The surface this nanobody covered combined short helices, strands and connecting loops on its target, a 2Fe-2S ferredoxin-type domain-containing protein from Alphaproteobacteria. All structures and binding effects here were computed rather than measured, and may be mistaken.

Target sequence: MVWIEFVTPSGDVRRVEASEGESLMQAAVRHQVEGIEAACGGSMSCGTCHAWISEPWSAALPQPEEGERSILDFGVHIRPQSRLTCQIQVSAALDGARIEVPPSQS

Starting nanobody: QVQLQESGGGLVQAGGSLRLSCAASGSSFEIVASGWYRQAPGKQRELVAAINSLGFTIYANSVKGRFTISRDNAANTVYLQMNSLKPEDTAVYYCNVFVRRGYSLTTEYWGQGTQVTVSS

Co-folded model of the target and the binder:
């Protein structure tokens, strides 16, 4: 069992229970986290599952692959810690992670 | 409320060792994640090492193999063992913790910093 804290655009924090093996996007959508649109359902064609992964958890993740990086390059509110949450599997390394949802996806 | 007490800094010769401690005190809390950051004069603060409640660790490349982060859950204390110290390790080191109480959301706390000076 992994606990994730999503910080919504309004400033509210949503603590969700996530299962190892599901994506961060799946956990966010299942708990109706504000601001994660997931328009393409995680197919990595839209970029609407974008979030900022807070330190130190961002340092525990593999670097984004070229496909993810390409989509992020055309996104809005991009920061060094920007990731597509559909590409991040929940794991023990992410227990307690703080995930910030940008003000908009587009 | 949580209070952080940092200790273990000081002056050491190159090649020496120091052990930094960060003790969190207060009632009814759990440290979810913690780490050590450092900031040298004129440079940005950087992550040195981090550890979460499950024991997963992260290290900056510059310190891998020389530094070890650990935690003692019973003492609510996070340690940074620094071996084979170099002059470029000279910085103010800051403890950072994320604390949770029951169903409360996590709260981030920072220590006041401890000076580490490595002489050649």
């Amino acid at each position: 069992m992994v606990w994730i804290e999503f910080v919504t655009p309004s400033g509210d924090v949503r603590r969700v229970e996530a299962s190892e093996g599901e994506s961060l996007m799946q956990a966010a959508v299942r708990h109706q986290v504000e601001g994660i649109e997931a328009a393409c359902g995680g197919s990595m064609s839209c970029g609407t599952c974008h979030a900022w992964i807070s330190e130190p958890w961002s340092a525990a993740l593999p670097q984004p692959e070229e496909g993810e990086r390409s989509i992020l390059d055309f996104g809005v509110h991009i920061r060094p810690q920007s990731r597509l949450t559909c590409q991040i599997q929940v794991s023990a390394a992410l227990d307690g992670a703080r995930i910030e949802v940008p003000p908009s996806q587009s | 409320q949580v209070q952080l007490q940092e200790s273990g800094g000081g002056l050491v010769q190159a090649g020496g060792s120091l052990r930094l401690s960060c003790a969190a005190s207060g009632s009814s809390f759990e440290i979810v994640a913690s780490g050590w950051y450092r900031q040298a004069p004129g440079k940005q603060r950087e992550l040195v090492a981090a550890i979460n409640s499950l024991g997963f660790t992260i290290y900056a490349n510059s310190v891998k193999g020389r530094f070890t982060i650990s935690r003692d859950n019973a003492a609510n204390t996070v340690y940074l063992q620094m071996n084979s110290l170099k002059p470029e390790d000279t910085a103010v080191y800051y403890c950072n913790v994320f604390v949770r109480r029951g169903y409360s959301l996590t709260t981030e706390y920072w220590g006041q910093g401890t000076q580490v000076t490595v002489s050649s």

Numbering is sequential along each chain, not an antibody scheme. Residues are the binder's unless marked as the target's. Each round edited the incumbent, the best design so far, and was compared with it.

Round 1 tried N52D+S104K. N52 in CDR2 had hydrogen-bonded to the backbone of target A92, while S104 in CDR3 grazed target R15. Predicted affinity fell sharply, and no reliable pose emerged. Aspartate may have failed to replace asparagine's hydrogen-bond donor, though the edits were not separated.

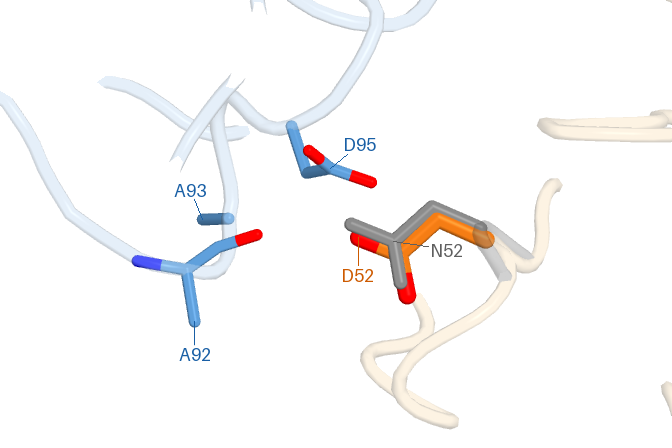
N52D overlaid on the earlier pose near target A92, A93 and D95, with the old side chain gray, the new one orange and target residues blue. Each close-up shows one of several predicted models, with close polar atoms joined by dashes; the discussion ignores those that don't recur across predictions.

Round 2 paired I58Y+R100W. I58 in CDR2 had packed against target A59 and A60, and R100 in CDR3 sat near the similarly charged target R15. Predicted affinity fell. The model could not place this variant confidently, so crowding by either ring was only a guess.

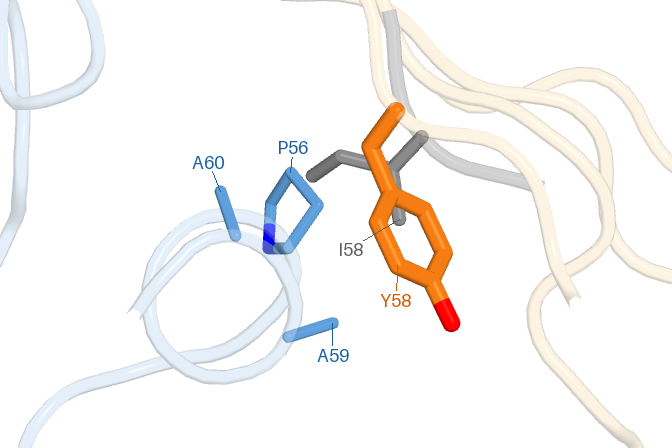
I58Y beside target P56, A59 and A60.

In round 3 came A33I+L105I, where A33 in CDR1 had touched target W57 and L105 in CDR3 target V13. Predicted affinity rose, and this became the incumbent. I33 reached target P56 as well as W57, and I105 stayed on target V13. The extra hydrophobic packing plausibly outweighed the contacts that S53 and L54 lost with target D95.

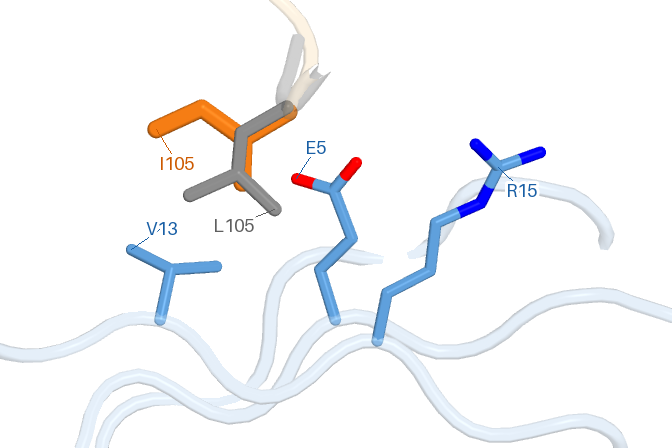
L105I near target E5, V13 and R15.

Round 4 tested I58L+I105Y. I58 had by then been resting on target P56, A59 and A60, and I105 on target V13. The pair lowered predicted affinity. Y105 kept its partner, but L58 no longer reached the proline, hinting that isoleucine's branching fitted better.

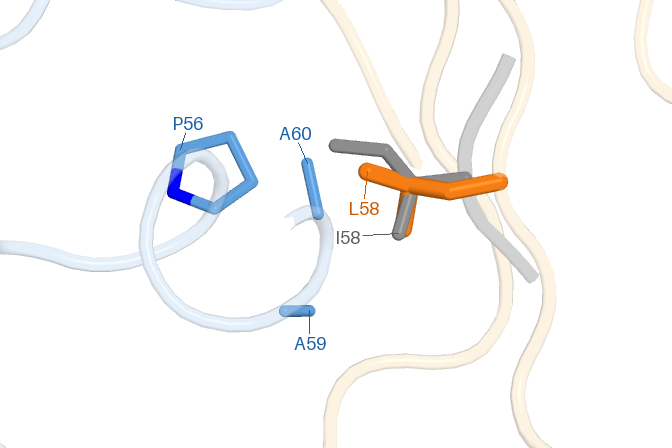
I58L beside target P56, A59 and A60.

V32K+F56Y followed in round 5. V32 in CDR1 had brushed target D95 and G96, while F56 in CDR2 lay against target A92 and A93. Predicted affinity dropped steeply. With no dependable pose, contacts could not explain why.

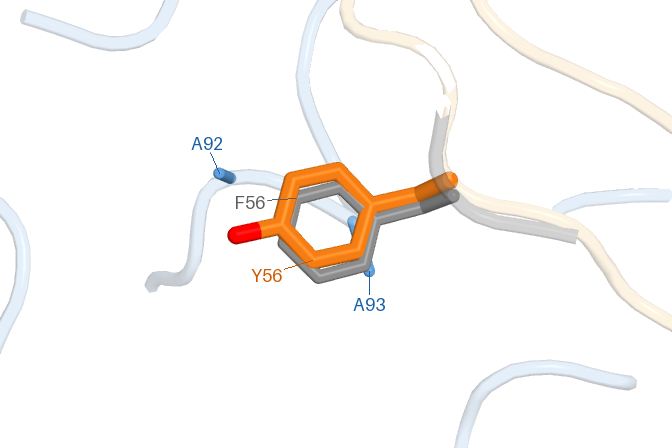
F56Y next to target A92 and A93.

Round 6 combined F56Y+F98W. F56 had covered those same alanines, and F98 in CDR3 had packed against target W57. Predicted affinity rose, and both edits were kept. Y56 held the existing contacts, while W98 spanned target W57 and target R98. A broad indole suits both aromatic and arginine neighbours, making it the likelier contributor. Tyrosine's acceptance here also cast suspicion on V32K in round 5.

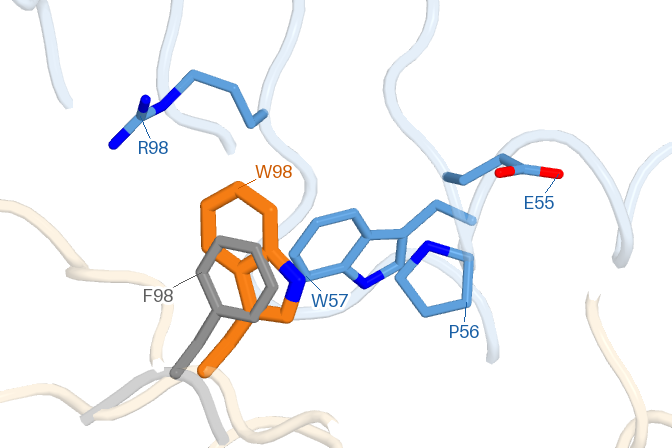
F98W among target E55, P56, W57 and R98.

Round 7 made W98E+S104D, replacing the tryptophan on target W57 and R98 and a serine at the fringe of target E5 and R15. A large fall in predicted affinity followed, with no trustworthy pose. Glutamate might seem a match for arginine, but it probably could not replace the ring's packing.

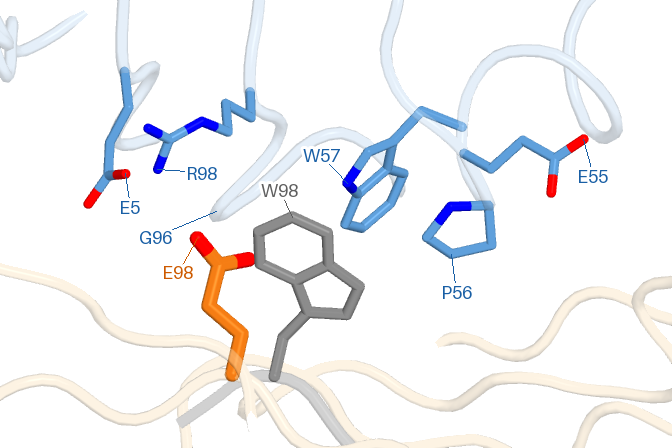
W98E among target E5, E55, P56, W57, G96 and R98.

Round 8 used Y56A+I58L. Y56 had lain on target A92 and A93, and I58 on target A59 and A60. Predicted affinity went down. L58 retained its partners, but A56 hardly reached the target, so lost ring coverage may have hurt. I58L, shared with round 4, was also suspect.

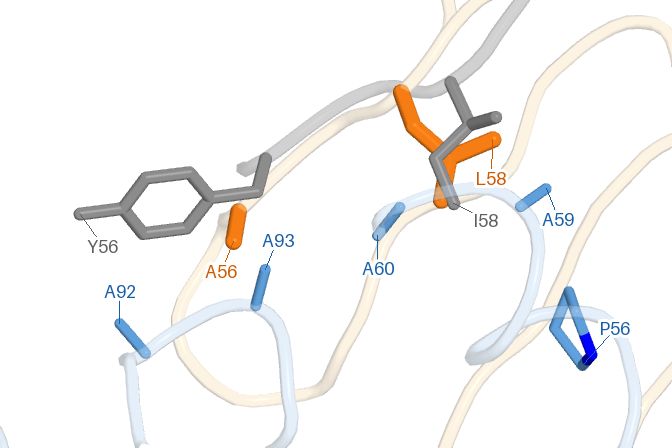
I58L and Y56A with target P56, A59, A60, A92 and A93.

For round 9 the edits were Y56H+S104D, at the ring on target A92 and A93 and the serine skimming target E5 and R15. Predicted affinity held about steady. H56 covered both alanines, suggesting a smaller ring sufficed, and D104 stayed peripheral. That pointed to W98E as the main problem in round 7.

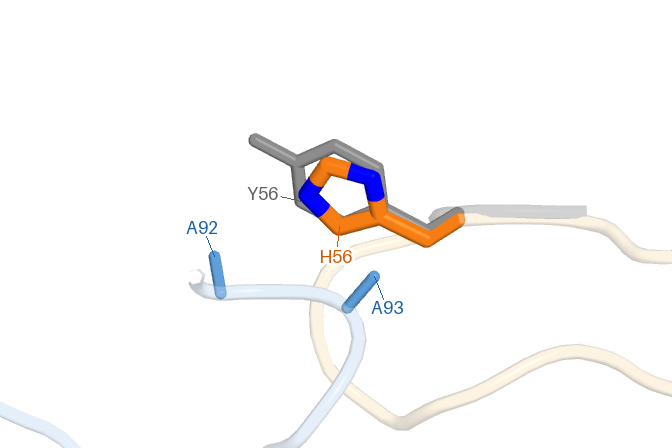
Y56H next to target A92 and A93.

Round 10 introduced Y103I+S104R in CDR3. Both old residues had lightly touched target R15, and S104 also target E5. There was little change in predicted affinity. The replacements remained marginal, although L54 lost contact with target A92. Position 104 had now tolerated either charge, making N52D the likelier cause in round 1.

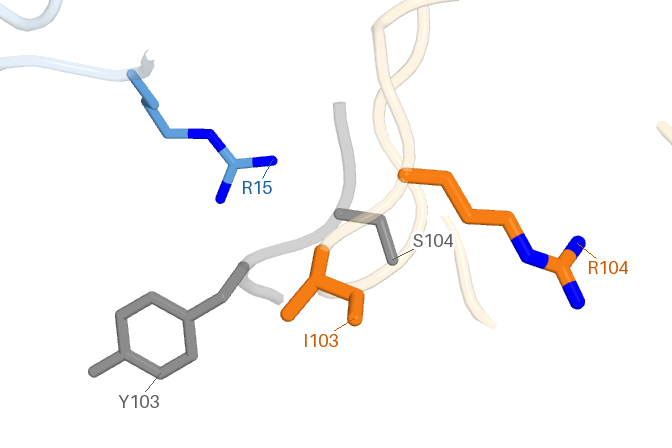
S104R and Y103I near target R15.

Round 11 brought G102Y+Y103K. The backbone of G102 in CDR3 had hydrogen-bonded to target R15, which Y103 only grazed. Predicted affinity stayed roughly level. Y102 made no lasting contact and K103 remained at the edge, so this part of the loop seemed to contribute little.

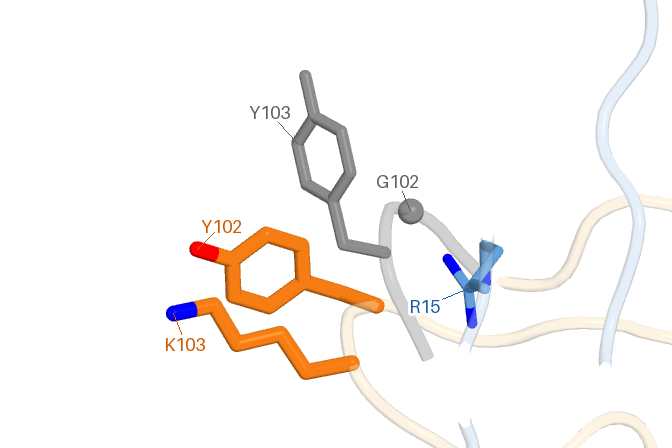
G102Y and Y103K near target R15.

Round 12 tried W98Q+I105W, where W98 had spanned target W57 and R98 and I105 had sat on target V13. Predicted affinity fell a long way. Q98 touched only target W57, W105 stayed on target V13, and I58 picked up target P56. Losing the indole at 98 was the likelier cost, though bulk at 105 could have added to it.

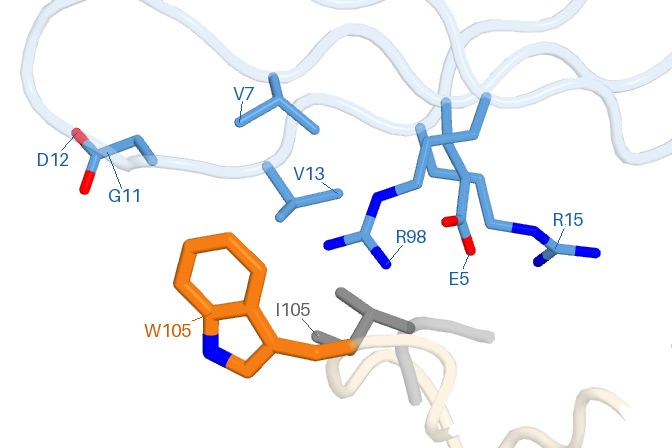
I105W among target E5, V7, G11, D12, V13, R15 and R98.

W98A+I105R, in round 13, replaced the same residues on target W57, R98 and V13. The loss in predicted affinity was large. A98 had no stable contact, and R105 packed on target V13 but approached the positive target R98. I58 again gained target P56. Lost packing, charge repulsion or both could have been responsible.

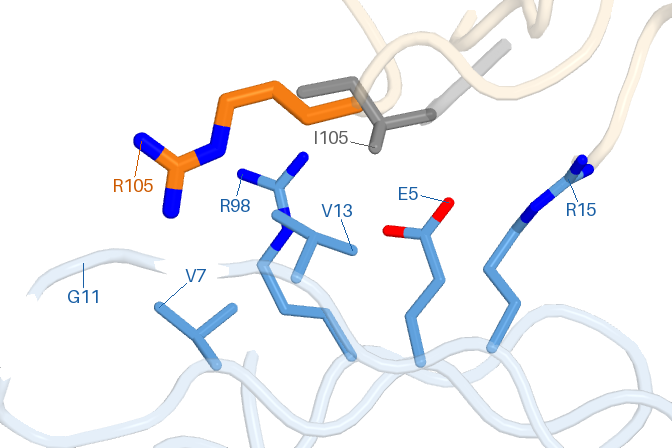
I105R among target E5, V7, G11, V13, R15 and R98.

Round 14 tested Y56F+I58R, at the residues covering target A92 and A93 and target A59 and A60, respectively. Predicted affinity plunged, and the pose became uncertain. Phenylalanine had served at 56 before, so a long, charged arginine against small nonpolar side chains was the more probable cause.

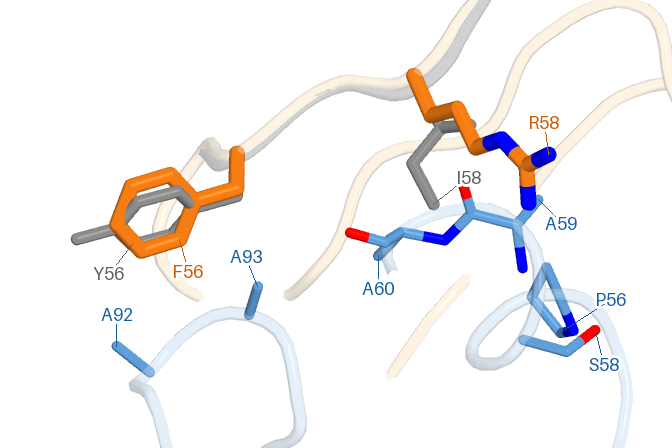
I58R and Y56F overlaid on the earlier pose, with target P56, S58, A59, A60, A92 and A93.

Round 15 combined R100Y+I105P. R100 had been close to the positive target R15, and I105 had packed on target V13. Predicted affinity rose, giving a new incumbent. Y100 packed against target R15, and P105 kept target V13. Neighbouring S104 gained a hydrogen bond to target E5 and packing on target V13. Relieved repulsion and a proline-stiffened loop could both have helped, although another aromatic at 100 had been in round 2's losing pair.

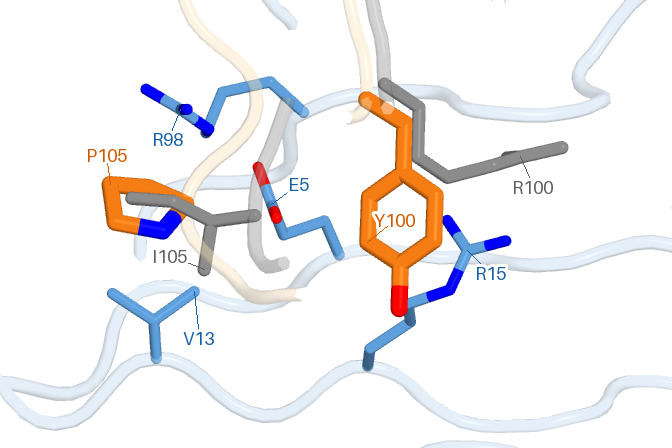
I105P and R100Y with target E5, V13, R15 and R98.

Round 16 made S53A+P105R. S53 in CDR2 had skimmed target D95, and P105 had rested on target V13. Predicted affinity was essentially unchanged, so the incumbent stayed. A53 remained marginal. R105 kept target V13 and hydrogen-bonded to the backbone of target G11, perhaps offsetting its nearness to target R98 and the loss of S104's new contacts. This tolerance suggested that W98A had driven the fall in round 13.

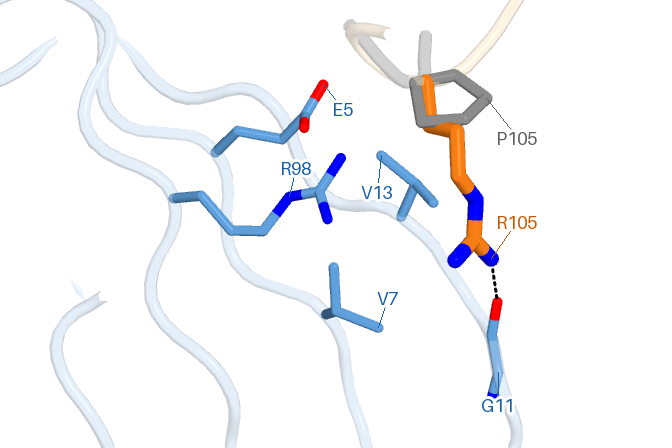
P105R among target E5, V7, G11, V13 and R98.

The best design overall came from round 15 and differed from the start by A33I+F56Y+F98W+R100Y+L105P. Its predicted affinity was far higher, and its interface was modelled confidently.

Final nanobody: QVQLQESGGGLVQAGGSLRLSCAASGSSFEIVISGWYRQAPGKQRELVAAINSLGYTIYANSVKGRFTISRDNAANTVYLQMNSLKPEDTAVYYCNVWVYRGYSPTTEYWGQGTQVTVSS

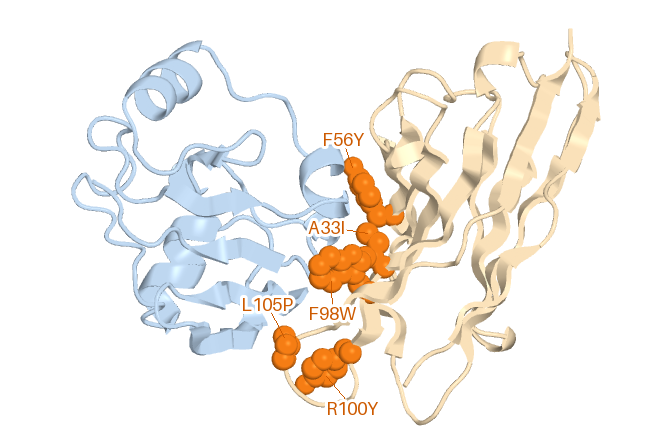
The whole final complex, with the target pale blue, the binder pale orange and side chains that differ from the start as orange spheres.

The predictions favored hydrophobic coverage of target P56 and W57, supplied by I33, A50 and framework L47, with W98 bridging target W57 and R98. They also favored isoleucine at 58 against target A59 and A60, a ring at 56 over target A93, and N52 bonding to the backbone of target A92. Along the strands, the preferred arrangement had Y100 on target R15, P105 on target V13, and the never-edited T106 hydrogen-bonding to target E5 and R98. Positions 102 to 104 were permissive.

Because edits came in pairs, these assignments remained inferences. The predictions argued most consistently against giving up the aromatic at 98 or replacing I58, and more tentatively against lysine at 32 or aspartate at 52.